Designing a nanobody against a clostridial PqqD family protein

An arginine, long and positively charged, stands out on one strand of this site, among valines and an isoleucine. The target is a PqqD family protein from Clostridia, possibly just one domain of it, and the binder is a nanobody.

Target sequence: MKLKDTYISHESDGEQVLVDTSCEFSGVIRNNSTSAFIVELLRHDTTLDEIADAMFEKYDAPRDRLRADAEAVIEKLRSVGAIEE

Starting nanobody: QVQLVESGGGLVQPGGSLRLSCAASGFKGEVLLTAWFRQAPGKEREGVSWLFTDDGEATYVDSVKDRFTISRHNANNTVYLQMNMLKPEDTAIYYCAALEWSEDGDYEYYYNYWGQGTQVTVSS

The two are predicted to dock like this:
């Protein structure tokens, strides 16, 4: 899975804004730094387990919790049609 | 009360230029971005350009890249869309829209405010 190439990001201190240039999604997505990290991993084809492993290397938290957080972010992105399977 | 008012539309020949204005007033919160959209006859509304307020970063859809320039004049709170090398396929009603941050918003946000639109017609 990966983020669609039509999504561009705008970043400032601790925030990321995603815009769908195809306008299939007529809004923006606002991400905190953790969600932004997950989104940047989604720039290339990847899996939930690969994302969870990368988060586990970065954050001091249980891997199962990090995997659940990543899954929640991915599901929100899927809900607006931002994920390419 | 927030108002967005577009102006500057008109009839122009292919290869010509127009400058659209989006005059904004009445915002109480922080505006994240201002955007231009367009809707051609018989087509769905599509994005054209986005201008982020915090650093002035601009983004364009590929079809208008290098021909259109979005900018902001802070003194009069107006966002402009300079349209050069206009083509018949640029014929549309052009809308400006703005997104004001909301503390109550979900993960996703929708544009809060829209102008009434200004017609751009490119024909020989």
């Amino acid at each position: 899975m990966k983020l669609k190439d039509t999504y561009i990001s705008h970043e400032s201190d601790g925030e990321q804004v995603l815009v769908d240039t195809s306008c299939e999604f007529s809004g923006v997505i606002r991400n905190n730094s953790t969600s932004a990290f997950i989104v940047e991993l989604l720039r290339h084809d990847t899996t939930l387990d690969e994302i969870a492993d990368a988060m586990f290397e970065k954050y001091d938290a249980p891997r199962d919790r990090l995997r659940a957080d990543a899954e929640a972010v991915i599901e929100k992105l899927r809900s607006v049609g931002a994920i390419e399977e | 009360q927030v108002q967005l008012v577009e102006s500057g539309g008109g009839l122009v020949q292919p290869g010509g230029s127009l400058r659209l204005s989006c005059a904004a007033s009445g915002f109480k919160g922080e505006v994240l971005l201002t955007a231009w959209f367009r809707q051609a006859p018989g087509k769905e509304r599509e994005g054209v350009s986005w201008l982020f307020t915090d650093d002035g970063e601009a983004t364009y859809v590929d079809s208008v890249k290098d021909r259109f320039t979005i900018s902001r004049h802070n003194a009069n709170n107006t966002v402009y869309l300079q349209m050069n090398m206009l083509k018949p396929e640029d014929t549309a009603i052009y809308y400006c829209a703005a997104l004001e941050w909301s503390e109550d918003g979900d993960y996703e946000y929708y544009y809060n405010y829209w102008g009434q639109g200004t017609q751009v017609t490119v024909s020989s």

Residues are numbered sequentially along each chain, without an antibody numbering scheme. Every structure, and every verdict on whether binding rises, falls or holds, comes from computation rather than measurement. The starting design is the first running best.

1. Q: In the binder's CDR3 loop, Tyr110 rests against target Phe25. What follows from changing tyrosine 110 to phenylalanine? A: The variant ranks about level. The ring still meets Phe25, so the hydroxyl seems dispensable.

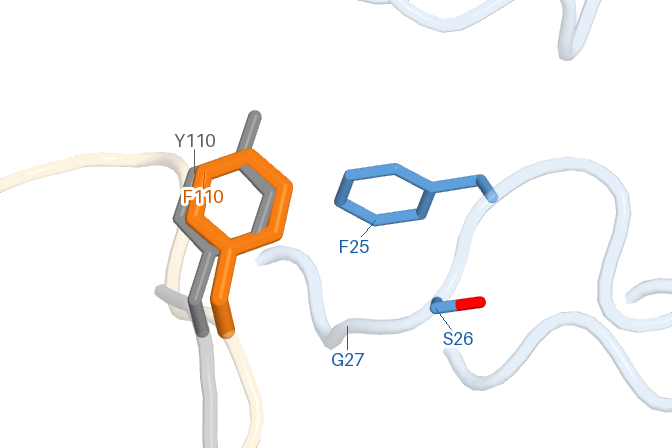
Tyrosine 110 to phenylalanine near target Phe25, with the old side chain gray, the new one orange and the target blue. Dashes in these pictures mark polar contacts in a single prediction; the text goes by what most predictions agree on, which may be fewer bonds.

2. Q: Binder Tyr111 lies against target Ser26 and Gly27. How does tyrosine 111 to phenylalanine fare? A: The modelled interaction is essentially unchanged. Phenylalanine only grazes Ser26, suggesting that a snug fit is not crucial at this stage.

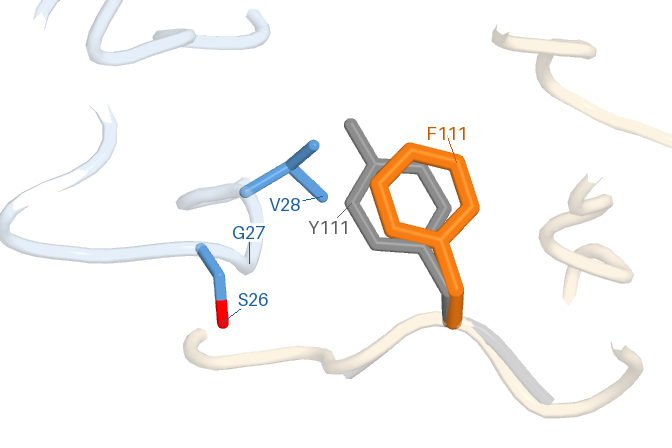
Tyrosine 111 to phenylalanine, with target Ser26, Gly27 and Val28.

3. Q: In CDR2, binder Phe52 covers target His10 and Val17. What about phenylalanine 52 to proline? A: It ranks far lower, and no reliable pose emerges. Proline removes the aromatic surface and may also distort the binder's backbone.

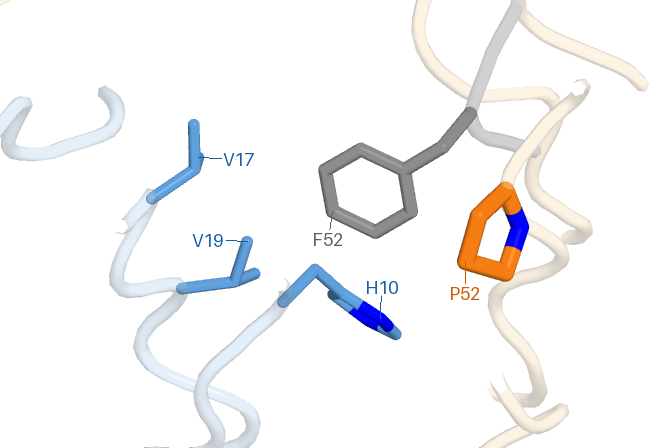
Phenylalanine 52 to proline, with target His10, Val17 and Val19.

4. Q: Leu99 in the binder's CDR3 touches target Val28. What does leucine 99 to methionine do? A: The ranking hardly moves. Methionine keeps the contact, so either hydrophobic side chain appears to serve.

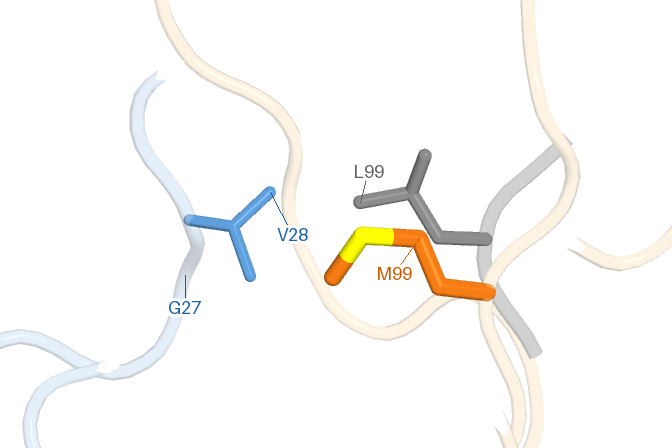
Leucine 99 to methionine, with target Gly27 and Val28.

5. Q: Binder Tyr107, in CDR3, meets target Ile29 and Lys76, and its backbone hydrogen-bonds to that of target Arg30. How does tyrosine 107 to aspartate compare? A: It ranks about the same. The side-chain contacts vanish but the backbone bond survives, hinting that the ring adds little overall.

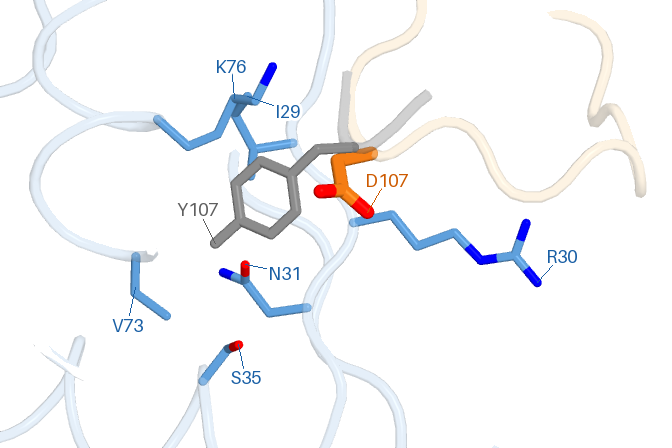
Tyrosine 107 to aspartate, with target Ile29, Arg30 and Lys76.

6. Q: Trp101 in the binder's CDR3 leans on target Val17 and Arg30. What comes of tryptophan 101 to glutamate? A: The modelled interaction holds steady. A salt bridge to Arg30 forms, perhaps offsetting the lost packing.

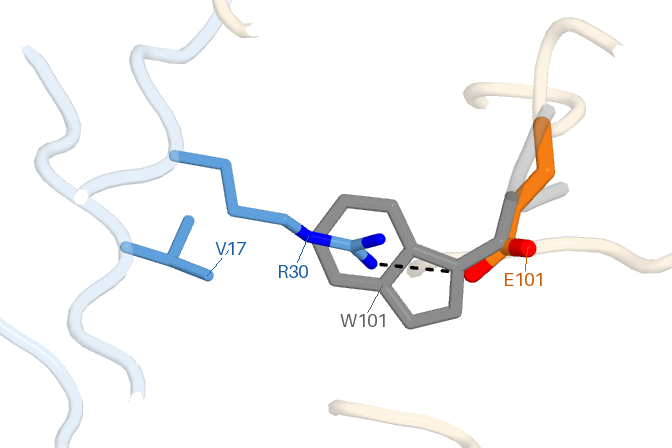
Tryptophan 101 to glutamate, with target Val17 and Arg30.

7. Q: Binder Tyr107 again starts against target Ile29, Arg30 and Lys76. What about tyrosine 107 to isoleucine? A: The ranking stays put. Isoleucine keeps the backbone bond and reaches Lys76, but that hydrophobic contact brings no evident advantage.

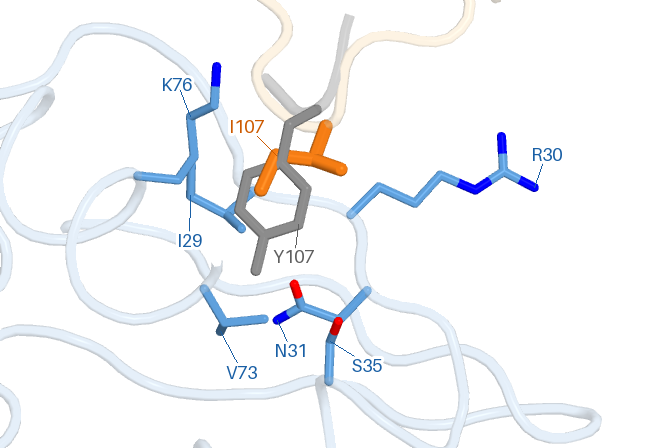
Tyrosine 107 to isoleucine, with target Ile29, Arg30 and Lys76.

8. Q: Binder Tyr110 sits on target Phe25. How does tyrosine 110 to arginine turn out? A: It ties, roughly, with the running best. Arginine also lies against Phe25, probably because its long side chain can stand in for a ring.

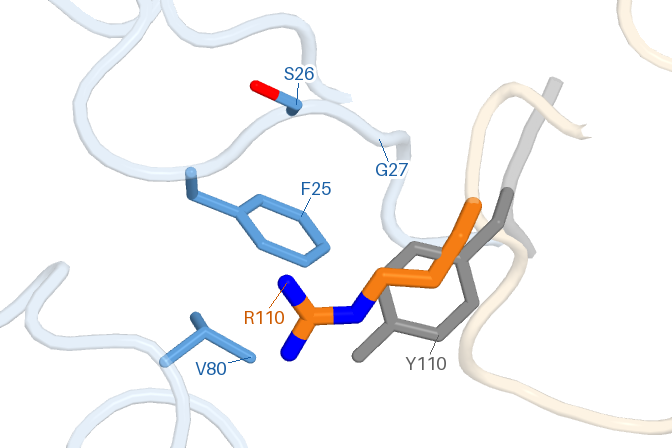
Tyrosine 110 to arginine, with target Phe25, Ser26 and Val80.

9. Q: With binder Tyr107 touching target Ile29, Arg30 and Lys76, what does tyrosine 107 to lysine do? A: The modelled interaction is much as before. Lysine retains only the backbone bond, while the backbones of binder Asp104 and Gly105 gain hydrogen bonds to Arg30. Charge seems to matter little at position 107.

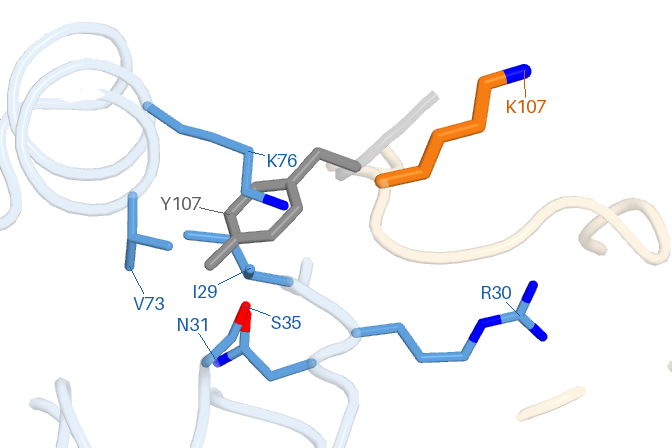
Tyrosine 107 to lysine, with target Ile29, Arg30 and Lys76.

10. Q: Binder Tyr107 has the same partners, target Ile29, Arg30 and Lys76. What follows from tyrosine 107 to glycine? A: The modelled interaction gets stronger, and this variant becomes the running best. The backbone bond persists, binder Asp106 settles against target Arg30 and Asn31, and the backbone of binder Ser102 bonds to Arg30. Glycine may allow a loop shape that residues with side chains adopt less easily.

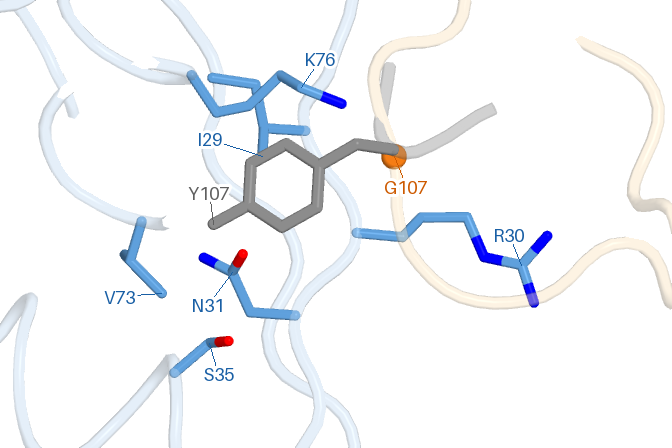
Tyrosine 107 to glycine, with target Ile29, Arg30, Asn31 and Lys76.

11. Q: Binder Asp106 now contacts target Arg30, Asn31 and Asn32, hydrogen-bonding to the side chain and backbone of Asn32. How does aspartate 106 to glycine fare? A: It ranks lower. Glycine merely brushes Arg30, and a new bond from binder Tyr109 to that arginine apparently cannot replace the aspartate's polar network.

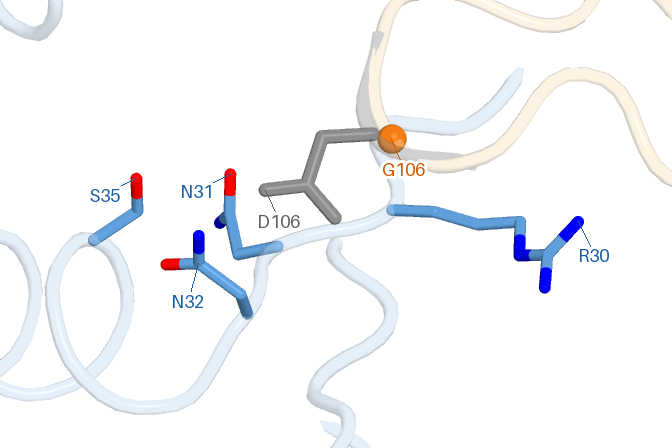
Aspartate 106 to glycine, with target Arg30, Asn31 and Asn32.

12. Q: Binder Phe52 still rests on target His10 and Val17. What about phenylalanine 52 to asparagine? A: The ranking falls steeply, with no dependable pose. Since asparagine and proline share this result, loss of the large hydrophobic ring is the likeliest cause.

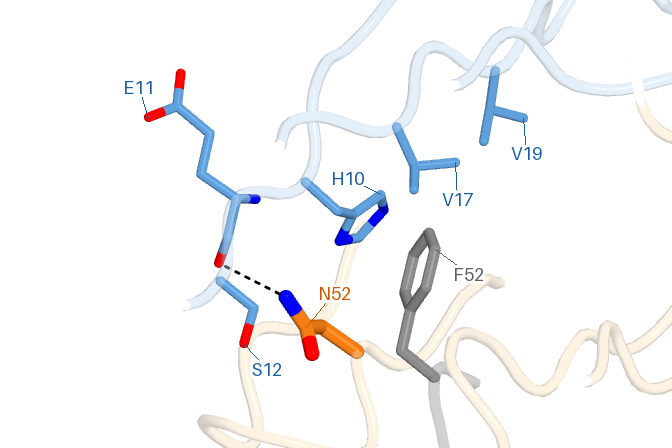
Phenylalanine 52 to asparagine, with target His10, Val17 and Val19.

13. Q: Glu108 in the binder's CDR3 touches target Phe25 and Val80. What does glutamate 108 to proline do? A: The variant ranks higher and takes over as the running best, keeping Gly107. Proline holds both contacts and adds target Lys76, while binder Tyr111 reaches target Val28. A compact nonpolar ring plausibly suits this patch better than a charge, and may steady the loop.

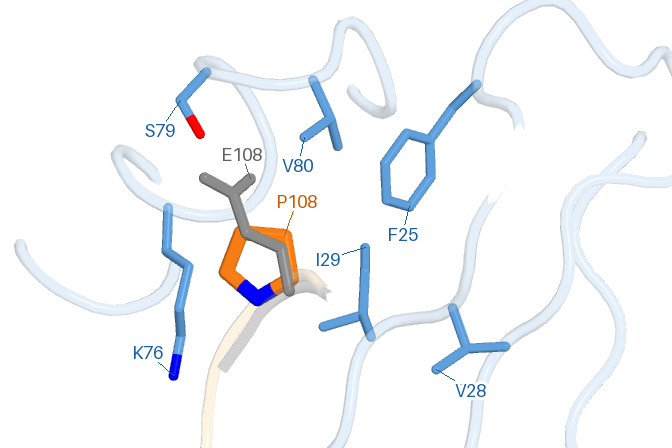
Glutamate 108 to proline, with target Phe25, Lys76 and Val80.

14. Q: Gly105 in the binder's CDR3 only skims target Arg30. What comes of glycine 105 to aspartate? A: The modelled interaction gets weaker. Aspartate finds no lasting partner, and binder Ser102 and Asp106 lose contacts with Arg30. The turn may depend on glycine's flexibility.

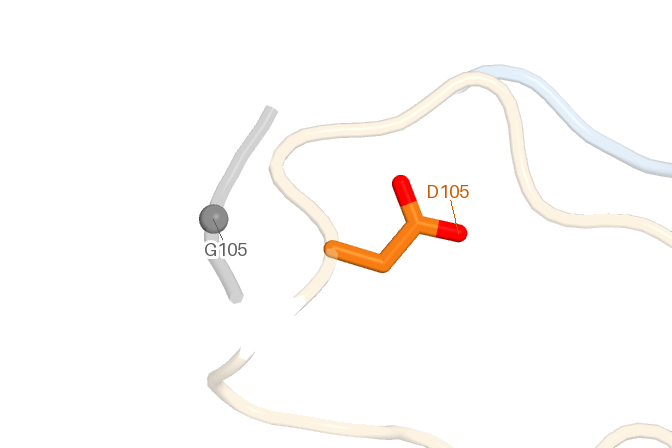
Glycine 105 to aspartate, with the old binder laid onto the new pose and no target residue close enough to draw.

15. Q: Binder Gly107 makes its backbone bond with target Arg30. How does glycine 107 to leucine compare? A: It ranks far lower. That bond disappears, and binder Asp106 loses much of its hold on target Arg30, Asn31 and Asn32. Side chains were tolerated here earlier, so the loop, now containing Pro108, may have come to rely on glycine.

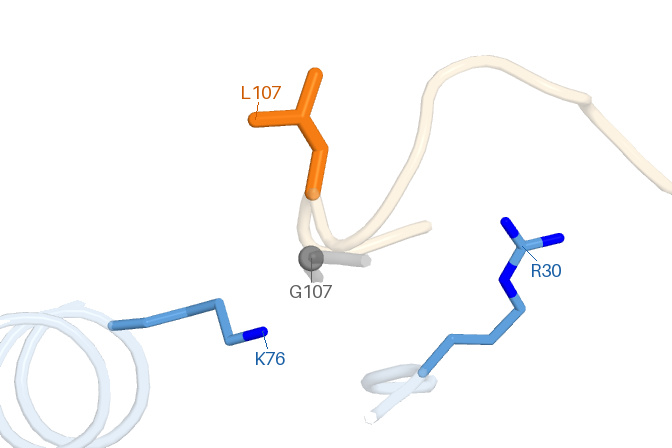
Glycine 107 to leucine, with target Arg30 and Lys76.

16. Q: Binder Pro108 sits against target Phe25, Lys76 and Val80. What follows from proline 108 to phenylalanine? A: The modelled interaction gets much weaker. Phenylalanine keeps those partners and adds target Ile29, yet binder Ser102 and Asp106 lose contacts with target Arg30. Loop shape probably counts for more than extra hydrophobic surface.

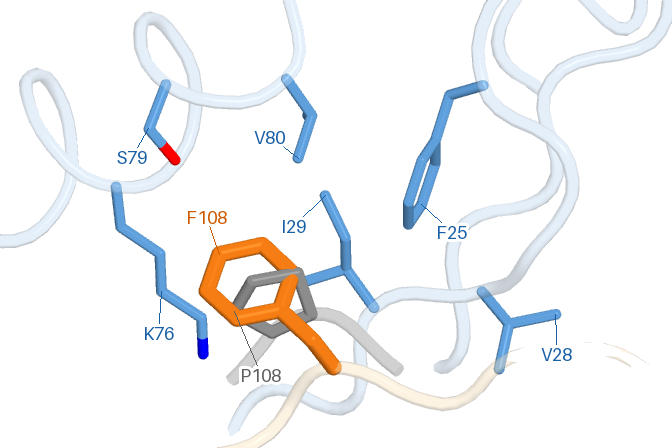
Proline 108 to phenylalanine, with target Phe25, Ile29, Lys76 and Val80.

17. Q: Binder Tyr111 now lies along target Ser26, Gly27 and Val28, with a backbone bond to Ser26. What about tyrosine 111 to glutamate? A: The ranking drops sharply. Glutamate makes no stable contact and the pose shifts, separating binder Trp50 from target Val19 and binder Phe52 from target Val17. Given the earlier tolerance of phenylalanine, this spot seems to favor a ring over a negative charge.

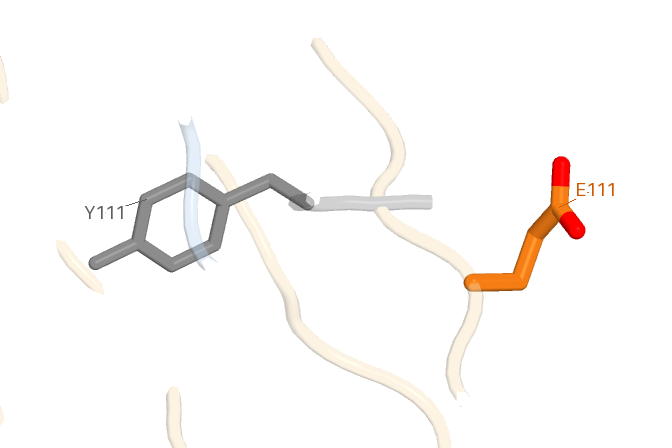
Tyrosine 111 to glutamate, with the old binder laid onto the new pose and no target residue near enough to show.

18. Q: In CDR2, binder Asp54 hydrogen-bonds to target His10 and Ser12. How does aspartate 54 to glutamate turn out? A: It ranks higher and becomes the running best. Glutamate keeps the Ser12 bond, and binder Asp55 now bonds to His10, as binder Glu57 ceases to. The contacts do not clearly explain the gain, especially as Glu54 sits near the like charge of target Asp13.

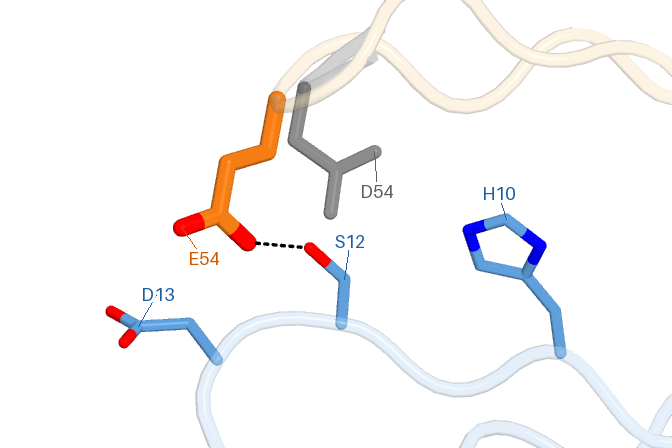
Aspartate 54 to glutamate, with target His10, Ser12 and Asp13.

The best design overall carries three substitutions: tyrosine 107 to glycine, glutamate 108 to proline and aspartate 54 to glutamate. It ranks far higher than the start, and its interface is predicted with confidence.

Final nanobody: QVQLVESGGGLVQPGGSLRLSCAASGFKGEVLLTAWFRQAPGKEREGVSWLFTEDGEATYVDSVKDRFTISRHNANNTVYLQMNMLKPEDTAIYYCAALEWSEDGDGPYYYNYWGQGTQVTVSS

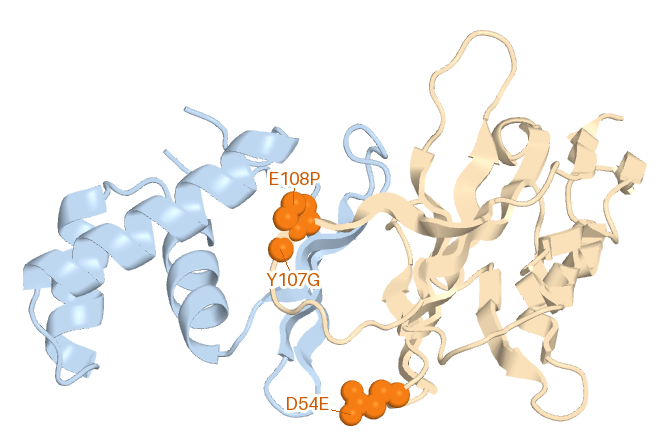
The final complex, with the target pale blue, the binder pale orange and the substituted side chains as orange spheres.

What does this target want? The predictions favor a CDR3 that runs along target Ser26 to Arg30, making backbone hydrogen bonds through binder Gly107, Tyr109 and Tyr111. They favor glycine at binder positions 105 and 107, aspartate at 106 to bond with target Asn32, proline at 108 against target Phe25 and Val80, and an aromatic ring at 111.

In CDR2, they favor phenylalanine at 52 over target His10 and Val17, and glutamate at 54 beside target Ser12. Binder Trp50 also covers target Val19 and Thr21, though it is never varied. Binder positions 99, 101 and 110 look more forgiving, at least in the starting design.

The changes predicted to weaken binding, and so to avoid, are removing the ring at 52, putting an acid at 105 or 111, stripping the side chain from 106, and adding bulk to the Gly107–Pro108 pair, even where it brings more contact.